Engineer: The target is DNA polymerase III subunit chi from Sutterellaceae.

Target sequence: MKQIDFHFNVGNRLFYACRFVNKVWGMGLSVAVWSSDRMRLDDFNRRLWAFEDMSFIPHAFAGGLDAESARVILSPDPTALPDSDVLLLLDEGTPPDYENLFQRFDRVVDIVSSIPEETEAARNRYRIYLHHKYPLKAYDQGRR

Starting minibinder: GISNEEMFKRFGEDPERDRAANTIIEIFEILVARGATNADLDVMEKIYEKMTNEELEALLKILQQ

Modelled complex:
């Protein structure tokens, strides 16, 4: 893992995540998507299928029938995720065993909205990253 | 590999806000290495978010000495 990219003050977390995945997939890269919240992953899955009219981003849940042919894989279980170019975090906490997990990916991307509960949780995650001395890069998506 | 500029070009809307955020991260890395607690960082975050880029960069230079 070379860097954690932290995108904060995002207006709509899952829509931004779809835009991010679309960009990275279009560049020929693979993305593993983690959240402990299965309902959030189900919502994200639906949004990816409906992202932009005529848009098609091949994706699947880990262990699903289409997972072998997809470069975007979703799972609530980080041990089920394949090694990929990018690990995308869509959760309030850090993944289990993140010290080992993060090393399986070139980059970790963490996306958080400006909703107070998400900001508070994100502050806790970013301080964990600081204490581990992970290289961090921040992208402030706030509007004036 | 693919550069951050190429990967995130369309997502960075305000380079001055990004510059400030990353300067604050560098300051916090130093403070944490010197034993700053999360409670310390909570206080400092409120102060630093009101500072200009020039002020933050001057502070970073002082801490790096």
């Amino acid at each position: 893992m070379k860097q954690i990219d932290f995108h904060f003050n995002v207006g709509n977390r899952l829509f931004y995540a779809c835009r991010f995945v679309n960009k990275v997939w279009g560049m020929g890269l693979s993305v593993a998507v983690w959240s402990s919240d299965r309902m959030r992953l189900d919502d994200f899955n639906r949004r990816l299928w409906a992202f932009e009219d005529m848009s098609f981003i091949p994706h699947a849940f880990a262990g699903g029938l289409d997972a072998e042919s997809a470069r975007v894989i979703l799972s609530p279980d980080p041990t089920a995720l394949p090694d990929s170019d990018v690990l995308l975090l869509l959760d309030e906490g850090t993944p289990p065993d993140y010290e080992n997990l993060f090393q399986r990916f070139d980059r970790v991307v963490d996306i958080v909205s400006s909703i107070p509960e998400e900001t508070e949780a994100a502050r806790n995650r970013y301080r964990i990253y600081l204490h581990h001395k992970y290289p961090l890069k921040a992208y402030d998506q706030g509007r004036r | 590999g693919i550069s951050n500029e190429e990967m995130f070009k369309r997502f960075g809307e305000d380079p001055e806000r990004d510059r400030a955020a990353n300067t604050i991260i560098e300051i916090f890395e130093i403070l944490v290495a010197r034993g700053a607690t999360n409670a310390d960082l909570d206080v400092m975050e409120k102060i630093y978010e009101k500072m200009t880029n020039e002020e933050l960069e001057a502070l970073l230079k002082i801490l790096q000495q």

All structures and binding outcomes here are computed, and none has been tested experimentally.

With this binder as the baseline, how does I25Y+N38T fare?

Analyst: It is a poorer predicted binder. In the baseline, I25 rests against target L136 and N38 against target R127. The mutant cannot be placed reliably, so there are no new contacts to show which substitution is responsible.

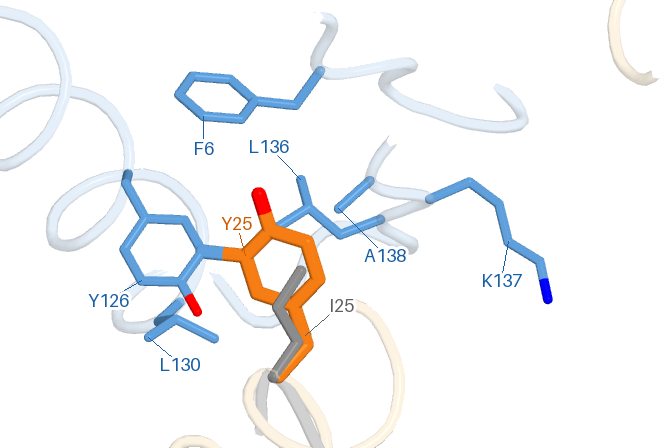
I25Y near target Y126, L136 and K137, with the old side chain gray, the new one orange and target residues blue. Dashes in these pictures mark polar contacts in a single prediction; the discussion ignores those that don't recur across predictions.

Engineer: What about E13T+E45K?

Analyst: Predicted binding weakens sharply. Binder loop residue E13 has no consistent partner, but E45, on helix 3, forms salt bridges with target R123 and R127. The mutant's pose is uncertain, though a lysine facing two arginines would plausibly turn attraction into repulsion.

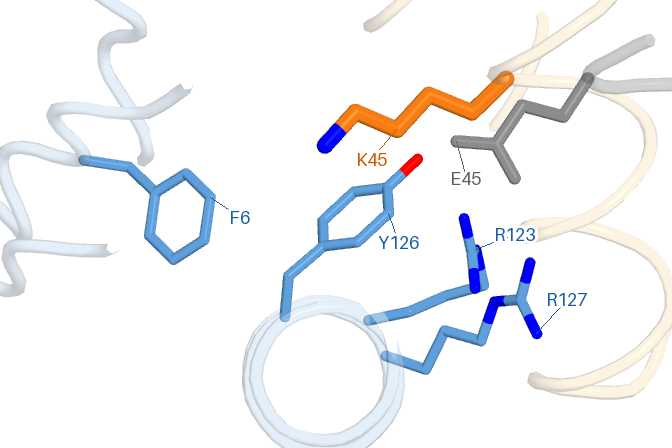
E45K overlaid on the baseline pose, near target R123 and R127.

Engineer: And D18R+V32T?

Analyst: This is a much poorer predicted binder. On binder helix 2, D18 lies against target Y139 and hydrogen-bonds to the D140 backbone, while V32 meets target H131. No dependable pose emerges. Arginine may be too long to sit beside that target strand, but its effect is not separated from the threonine's.

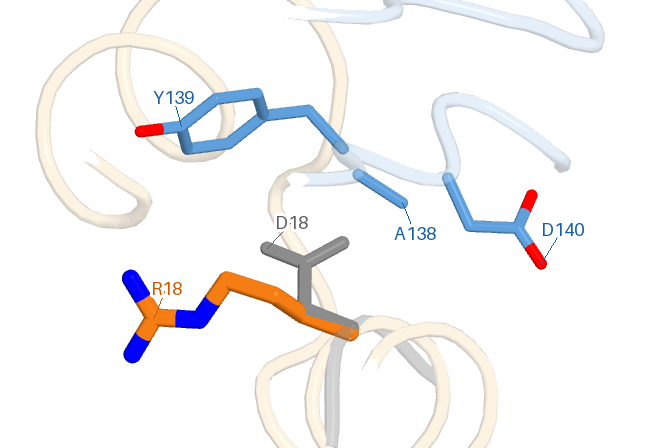
D18R overlaid on the baseline pose, beside target A138, Y139 and D140.

Engineer: What does F11D+D14P do?

Analyst: It is predicted to weaken binding. F11, on binder helix 1, nestles among target Y16, R19, F20 and K23, and binder loop residue D14 pairs with target R144. The mutant's placement is unresolved, but aspartate presumably cannot replace the aromatic packing, and proline cannot form a salt bridge.

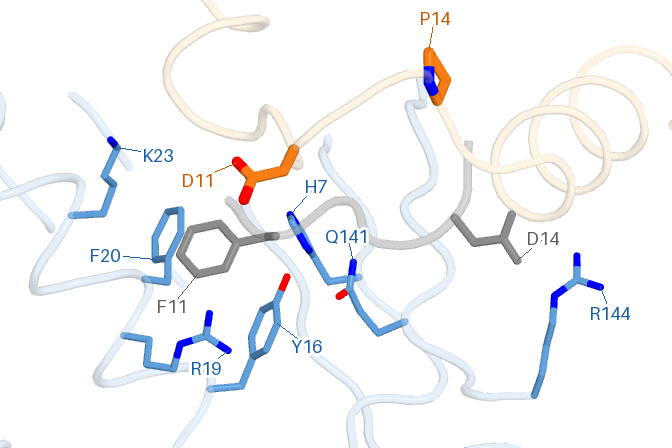
F11D+D14P overlaid on the baseline pose, with target Y16, R19, F20, K23 and R144.

Engineer: How does D14N+F28D compare?

Analyst: The modelled interface improves greatly, and this becomes the baseline. Binder N14 exchanges the salt bridge to target R144 for hydrogen bonds to the backbone of D140 and G142. Where F28 leaned on target Y126 and L130, D28 hydrogen-bonds to the tyrosine and still touches the leucine. The pose also shifts, bringing binder N4 against target M27, M7 against target K23, and E5 into a salt bridge with target R107. The new hydrogen bonds may seat the binder better, though neither substitution can take the credit alone.

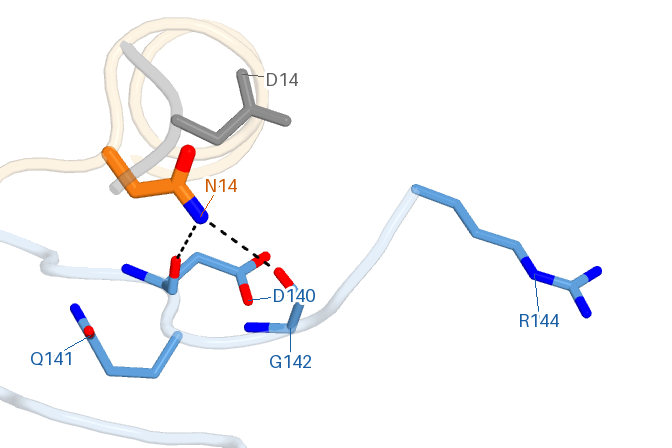
D14N with target D140, G142 and R144.

Engineer: What happens with F11W+E45D?

Analyst: The modelled interface deteriorates badly. Binder W11 keeps the phenylalanine's neighbors and adds hydrogen bonds to target H7 and Y16. However, D45 hardly reaches target R123 and R127, and binder F8 loses contact with target L29 and V86. The shorter acid may lack the reach for salt bridges, or the larger ring may disturb helix 1.

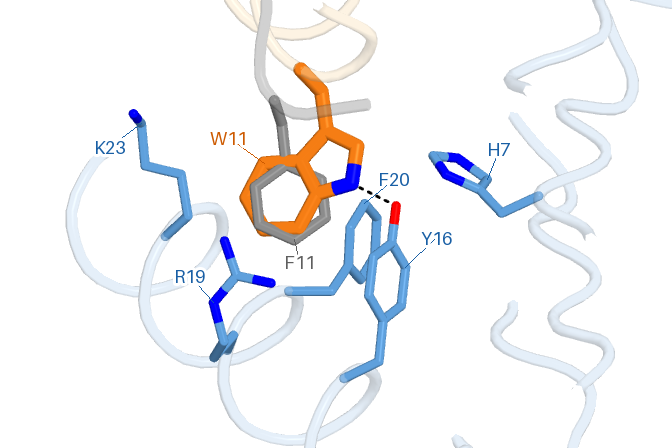
F11W among target H7, Y16, R19, F20 and K23.

Engineer: And F11N+D42E?

Analyst: It is predicted to weaken binding greatly. Binder N11 touches target Y16 and hydrogen-bonds to R19 and Q141, but gives up H7, F20 and K23. Binder D42 bridged target R123 and R127, whereas E42 only grazes R127 in a shifted pose. Both losses probably matter, and keeping a charge does not guarantee keeping its salt bridges.

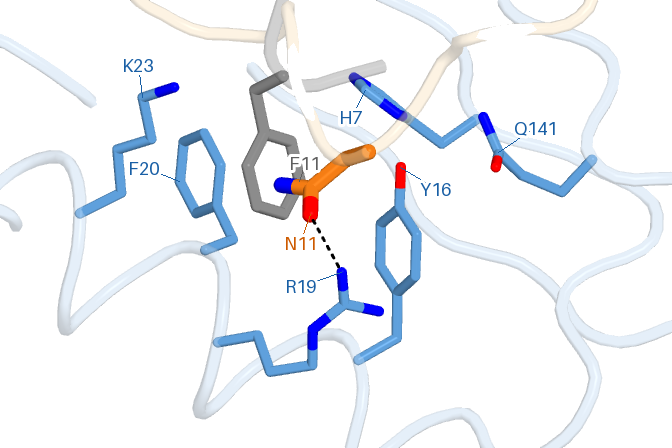
F11N with target Y16, R19, F20 and Q141.

Engineer: What comes of N22D+N38I?

Analyst: A far poorer predicted binder. Binder N22 hydrogen-bonded to the backbone of target A138, while D22 pairs with target K137 instead. I38 retains little of the asparagine's contact with target R127, the pose moves, and binder E45 loses its bridge to that arginine. The new salt bridge apparently does not cover these losses.

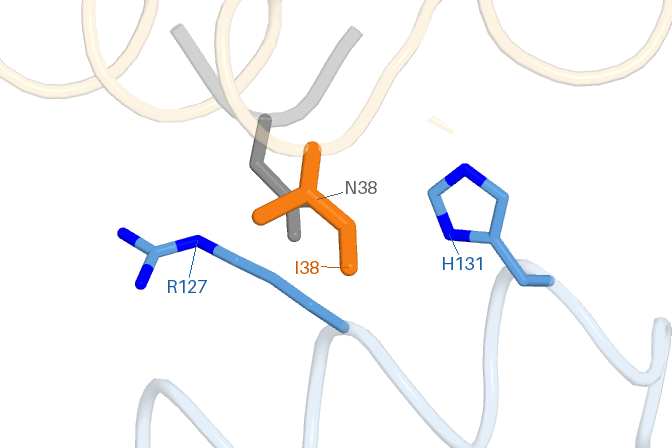
N38I near target R127 and H131.

Engineer: How about K9A+N14H?

Analyst: Predicted binding is essentially unchanged, so the baseline stays. Binder position 9 only brushes target Y139 with either side chain. H14 rests on target Q141 in place of the hydrogen bonds to D140 and G142. New hydrogen bonds from binder F8 and R17 to target Y139 and D140 may compensate.

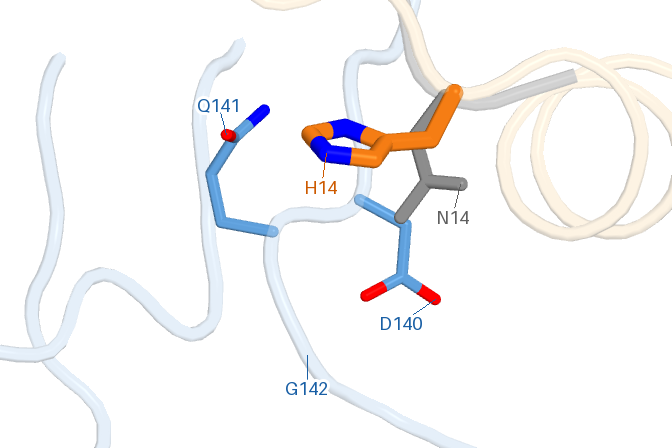
N14H beside target D140, Q141 and G142.

Engineer: And N14D+A21G?

Analyst: The modelled interface is about as good as before, and neither substitution is kept. Binder D14 has no stable partner, and G21 loses the alanine's contact with target F8. Binder R17 trades its salt bridge with target D140 for a hydrogen bond to that residue's backbone. Tolerance of aspartate at 14 hints that F28D mattered more in the earlier gain, although A21G clouds the comparison.

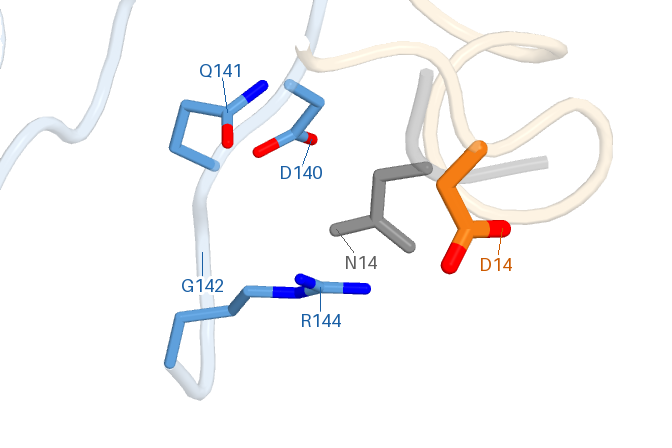
N14D with target D140, G142 and R144.

Engineer: What does E13G+D18T give?

Analyst: It is predicted to strengthen binding, and both substitutions join the baseline. The local contacts hardly explain why: binder position 13 stays peripheral, and T18, like the aspartate, meets target Y139 and hydrogen-bonds to the D140 backbone. Elsewhere, the binder's I2 backbone bonds to target R107 and its N4 to target Q3 and R107, while the helix 1 contacts gained with D14N+F28D disappear. Glycine may let the loop reposition that helix, or threonine may help by removing a negative charge near target D140.

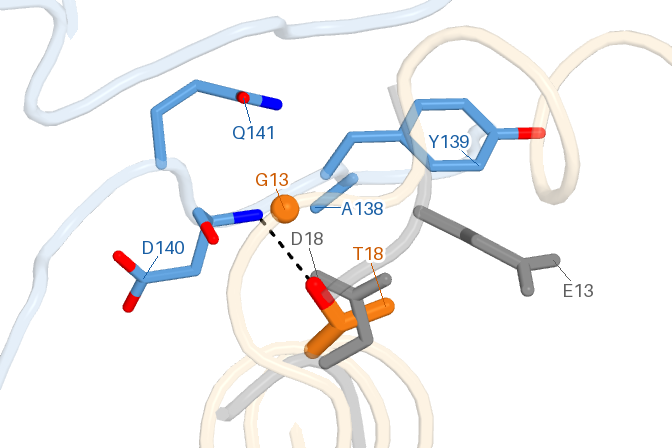
E13G+D18T alongside target A138, Y139, D140 and Q141.

Engineer: How does F8W+T18R fare?

Analyst: Predicted binding is much weaker. Binder F8 and T18 both lie against target Y139 in the baseline, and the mutant has no trustworthy pose. Arginine at 18 again accompanies a large loss, suggesting a poor fit against that strand, though tryptophan may contribute.

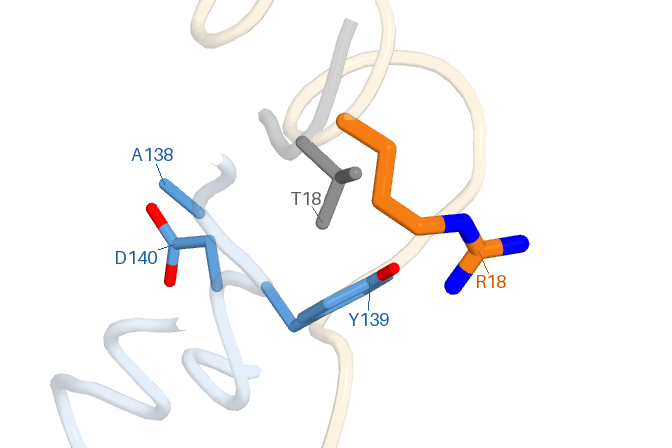
T18R overlaid on the baseline pose, beside target A138, Y139 and D140.

Engineer: What about I25Q+N38L?

Analyst: The modelled interface deteriorates markedly. Binder Q25 stays against target Y126 and L136 and bonds to the L136 backbone, but loses K137. L38 still touches target R127, without the asparagine's hydrogen bonds to R127 and H131, and binder D42 loses its bridge to target R123. The likely costs are a polar group in a greasy patch and a greasy group where hydrogen bonds were made.

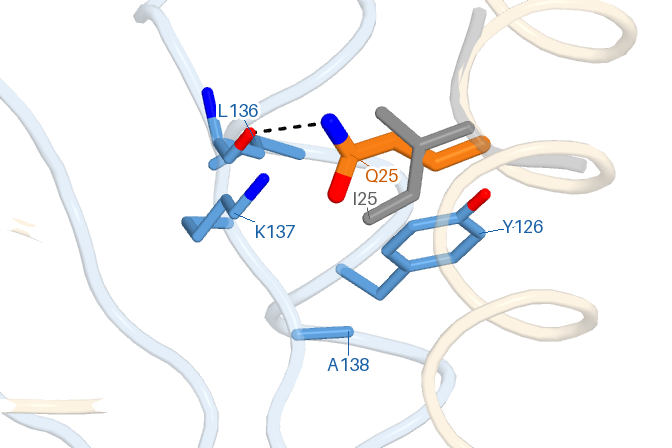
I25Q with target Y126, L136 and K137.

Engineer: And A33L+D42K?

Analyst: That mutant is a poorer predicted binder. Binder L33 makes fuller contact with target K133 than alanine did, but K42 abandons the salt bridges to target R123 and R127. Binder N38 also loses its backbone hydrogen bond to R127. Reversing the charge beside these arginines probably outweighs the added packing.

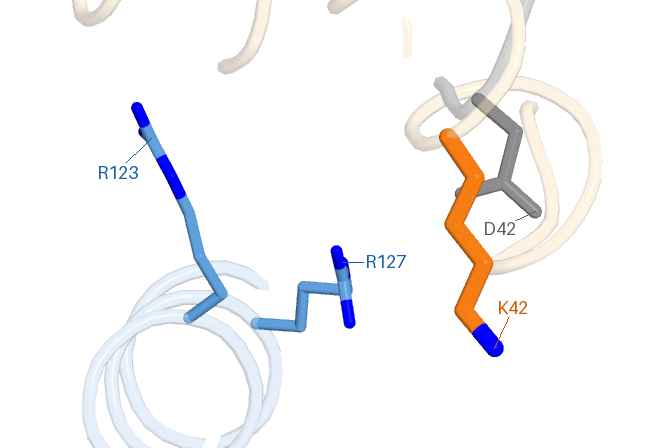
D42K near target R123 and R127.

Engineer: What is the effect of F8Y+V32A?

Analyst: Predicted binding holds about level, and the baseline stands. Binder Y8 meets target Y139 as phenylalanine did, while A32 keeps target L130 but loses H131. The added hydroxyl and the smaller side chain seem tolerable, at least together.

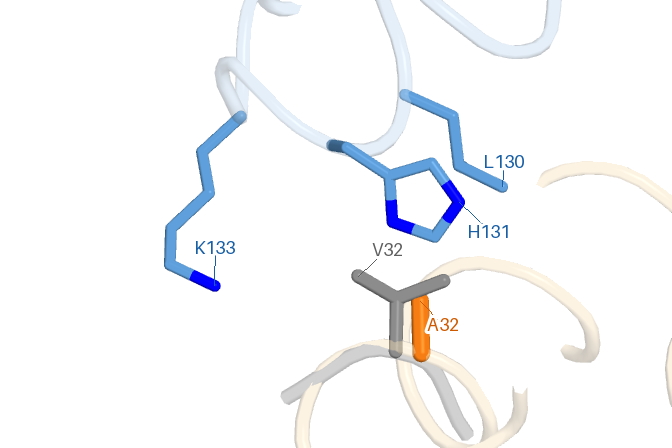
V32A near target L130, H131 and K133.

Engineer: How does M7W+N38D do?

Analyst: It is a comparable predicted binder and is not carried forward. Binder W7 keeps target F20 and R107 and exchanges H7 and Y139 for V24, M27, V86 and a hydrogen bond to D5. Binder D38 preserves the asparagine's hydrogen bonds and adds a salt bridge to target R127. The contacts do not explain why these additions bring no net gain.

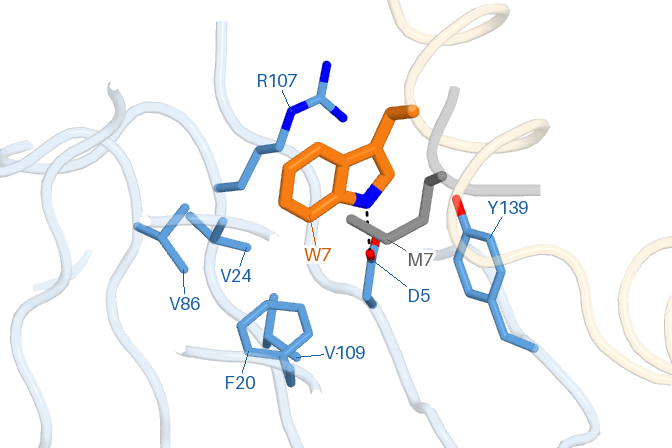
M7W among target D5, F20, V24, V86 and R107.

Engineer: And F11L+D28A?

Analyst: The pair is predicted to weaken binding. Binder L11 retains target Y16, R19 and F20 but loses H7, K23 and the hydrogen bond to Q141. A28 still touches target L130 but cannot bond to Y126. Either the smaller packing surface or the missing polar contacts could be responsible.

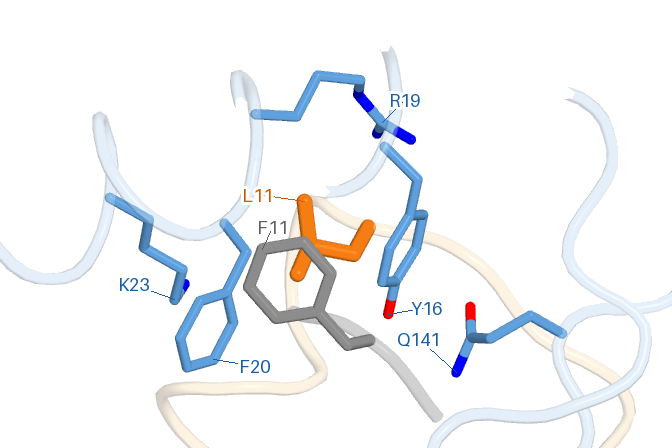
F11L with the baseline binder overlaid on the mutant's pose, near target Y16, R19, F20 and K23.

Engineer: Which design ranks best overall?

Analyst: The one carrying E13G+D14N+D18T+F28D, a far better predicted binder than the start, with a confidently modelled interface.

Its sequence: GISNEEMFKRFGGNPERTRAANTIIEIDEILVARGATNADLDVMEKIYEKMTNEELEALLKILQQ

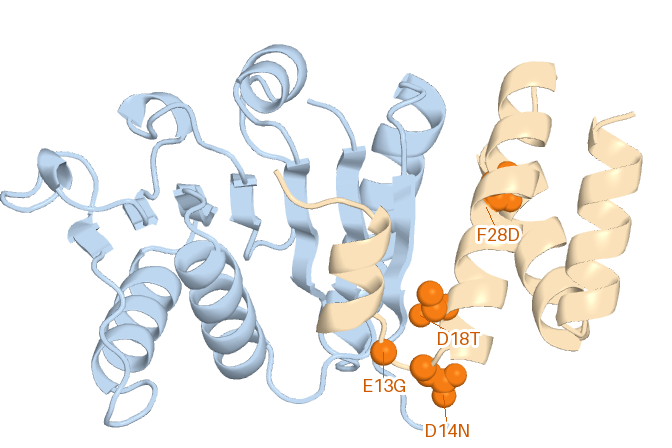
The final complex, with the target pale blue, the binder pale orange and side chains that differ from the start as orange spheres.

Engineer: What does this target want from a binder?

Analyst: The substitutions come in pairs, so each position's preference is an inference. On binder helix 3, the predictions favor D42 and E45 facing target R123 and R127, with length apparently mattering as well as charge. Position 38 suits asparagine or aspartate, which can hydrogen-bond to target H131.

On helix 2, they favor a compact T18 and the amide of N22 bonding to the target backbone at D140 and A138, hydrophobic I25 against target L136, and D28 bonding to target Y126. On helix 1, they favor phenylalanine at 11, beside target Y16 and F20. The best connecting loop has G13 and N14, although binder positions 7, 8, 9, 14, 21 and 32 each accept some variation.

The predictions argue against lysine or a different acid length at binder positions 42 and 45, arginine at 18, and replacing F11. They also disfavor mutants with aspartate at 22, tyrosine or glutamine at 25, alanine at 28, or threonine, isoleucine or leucine at 38.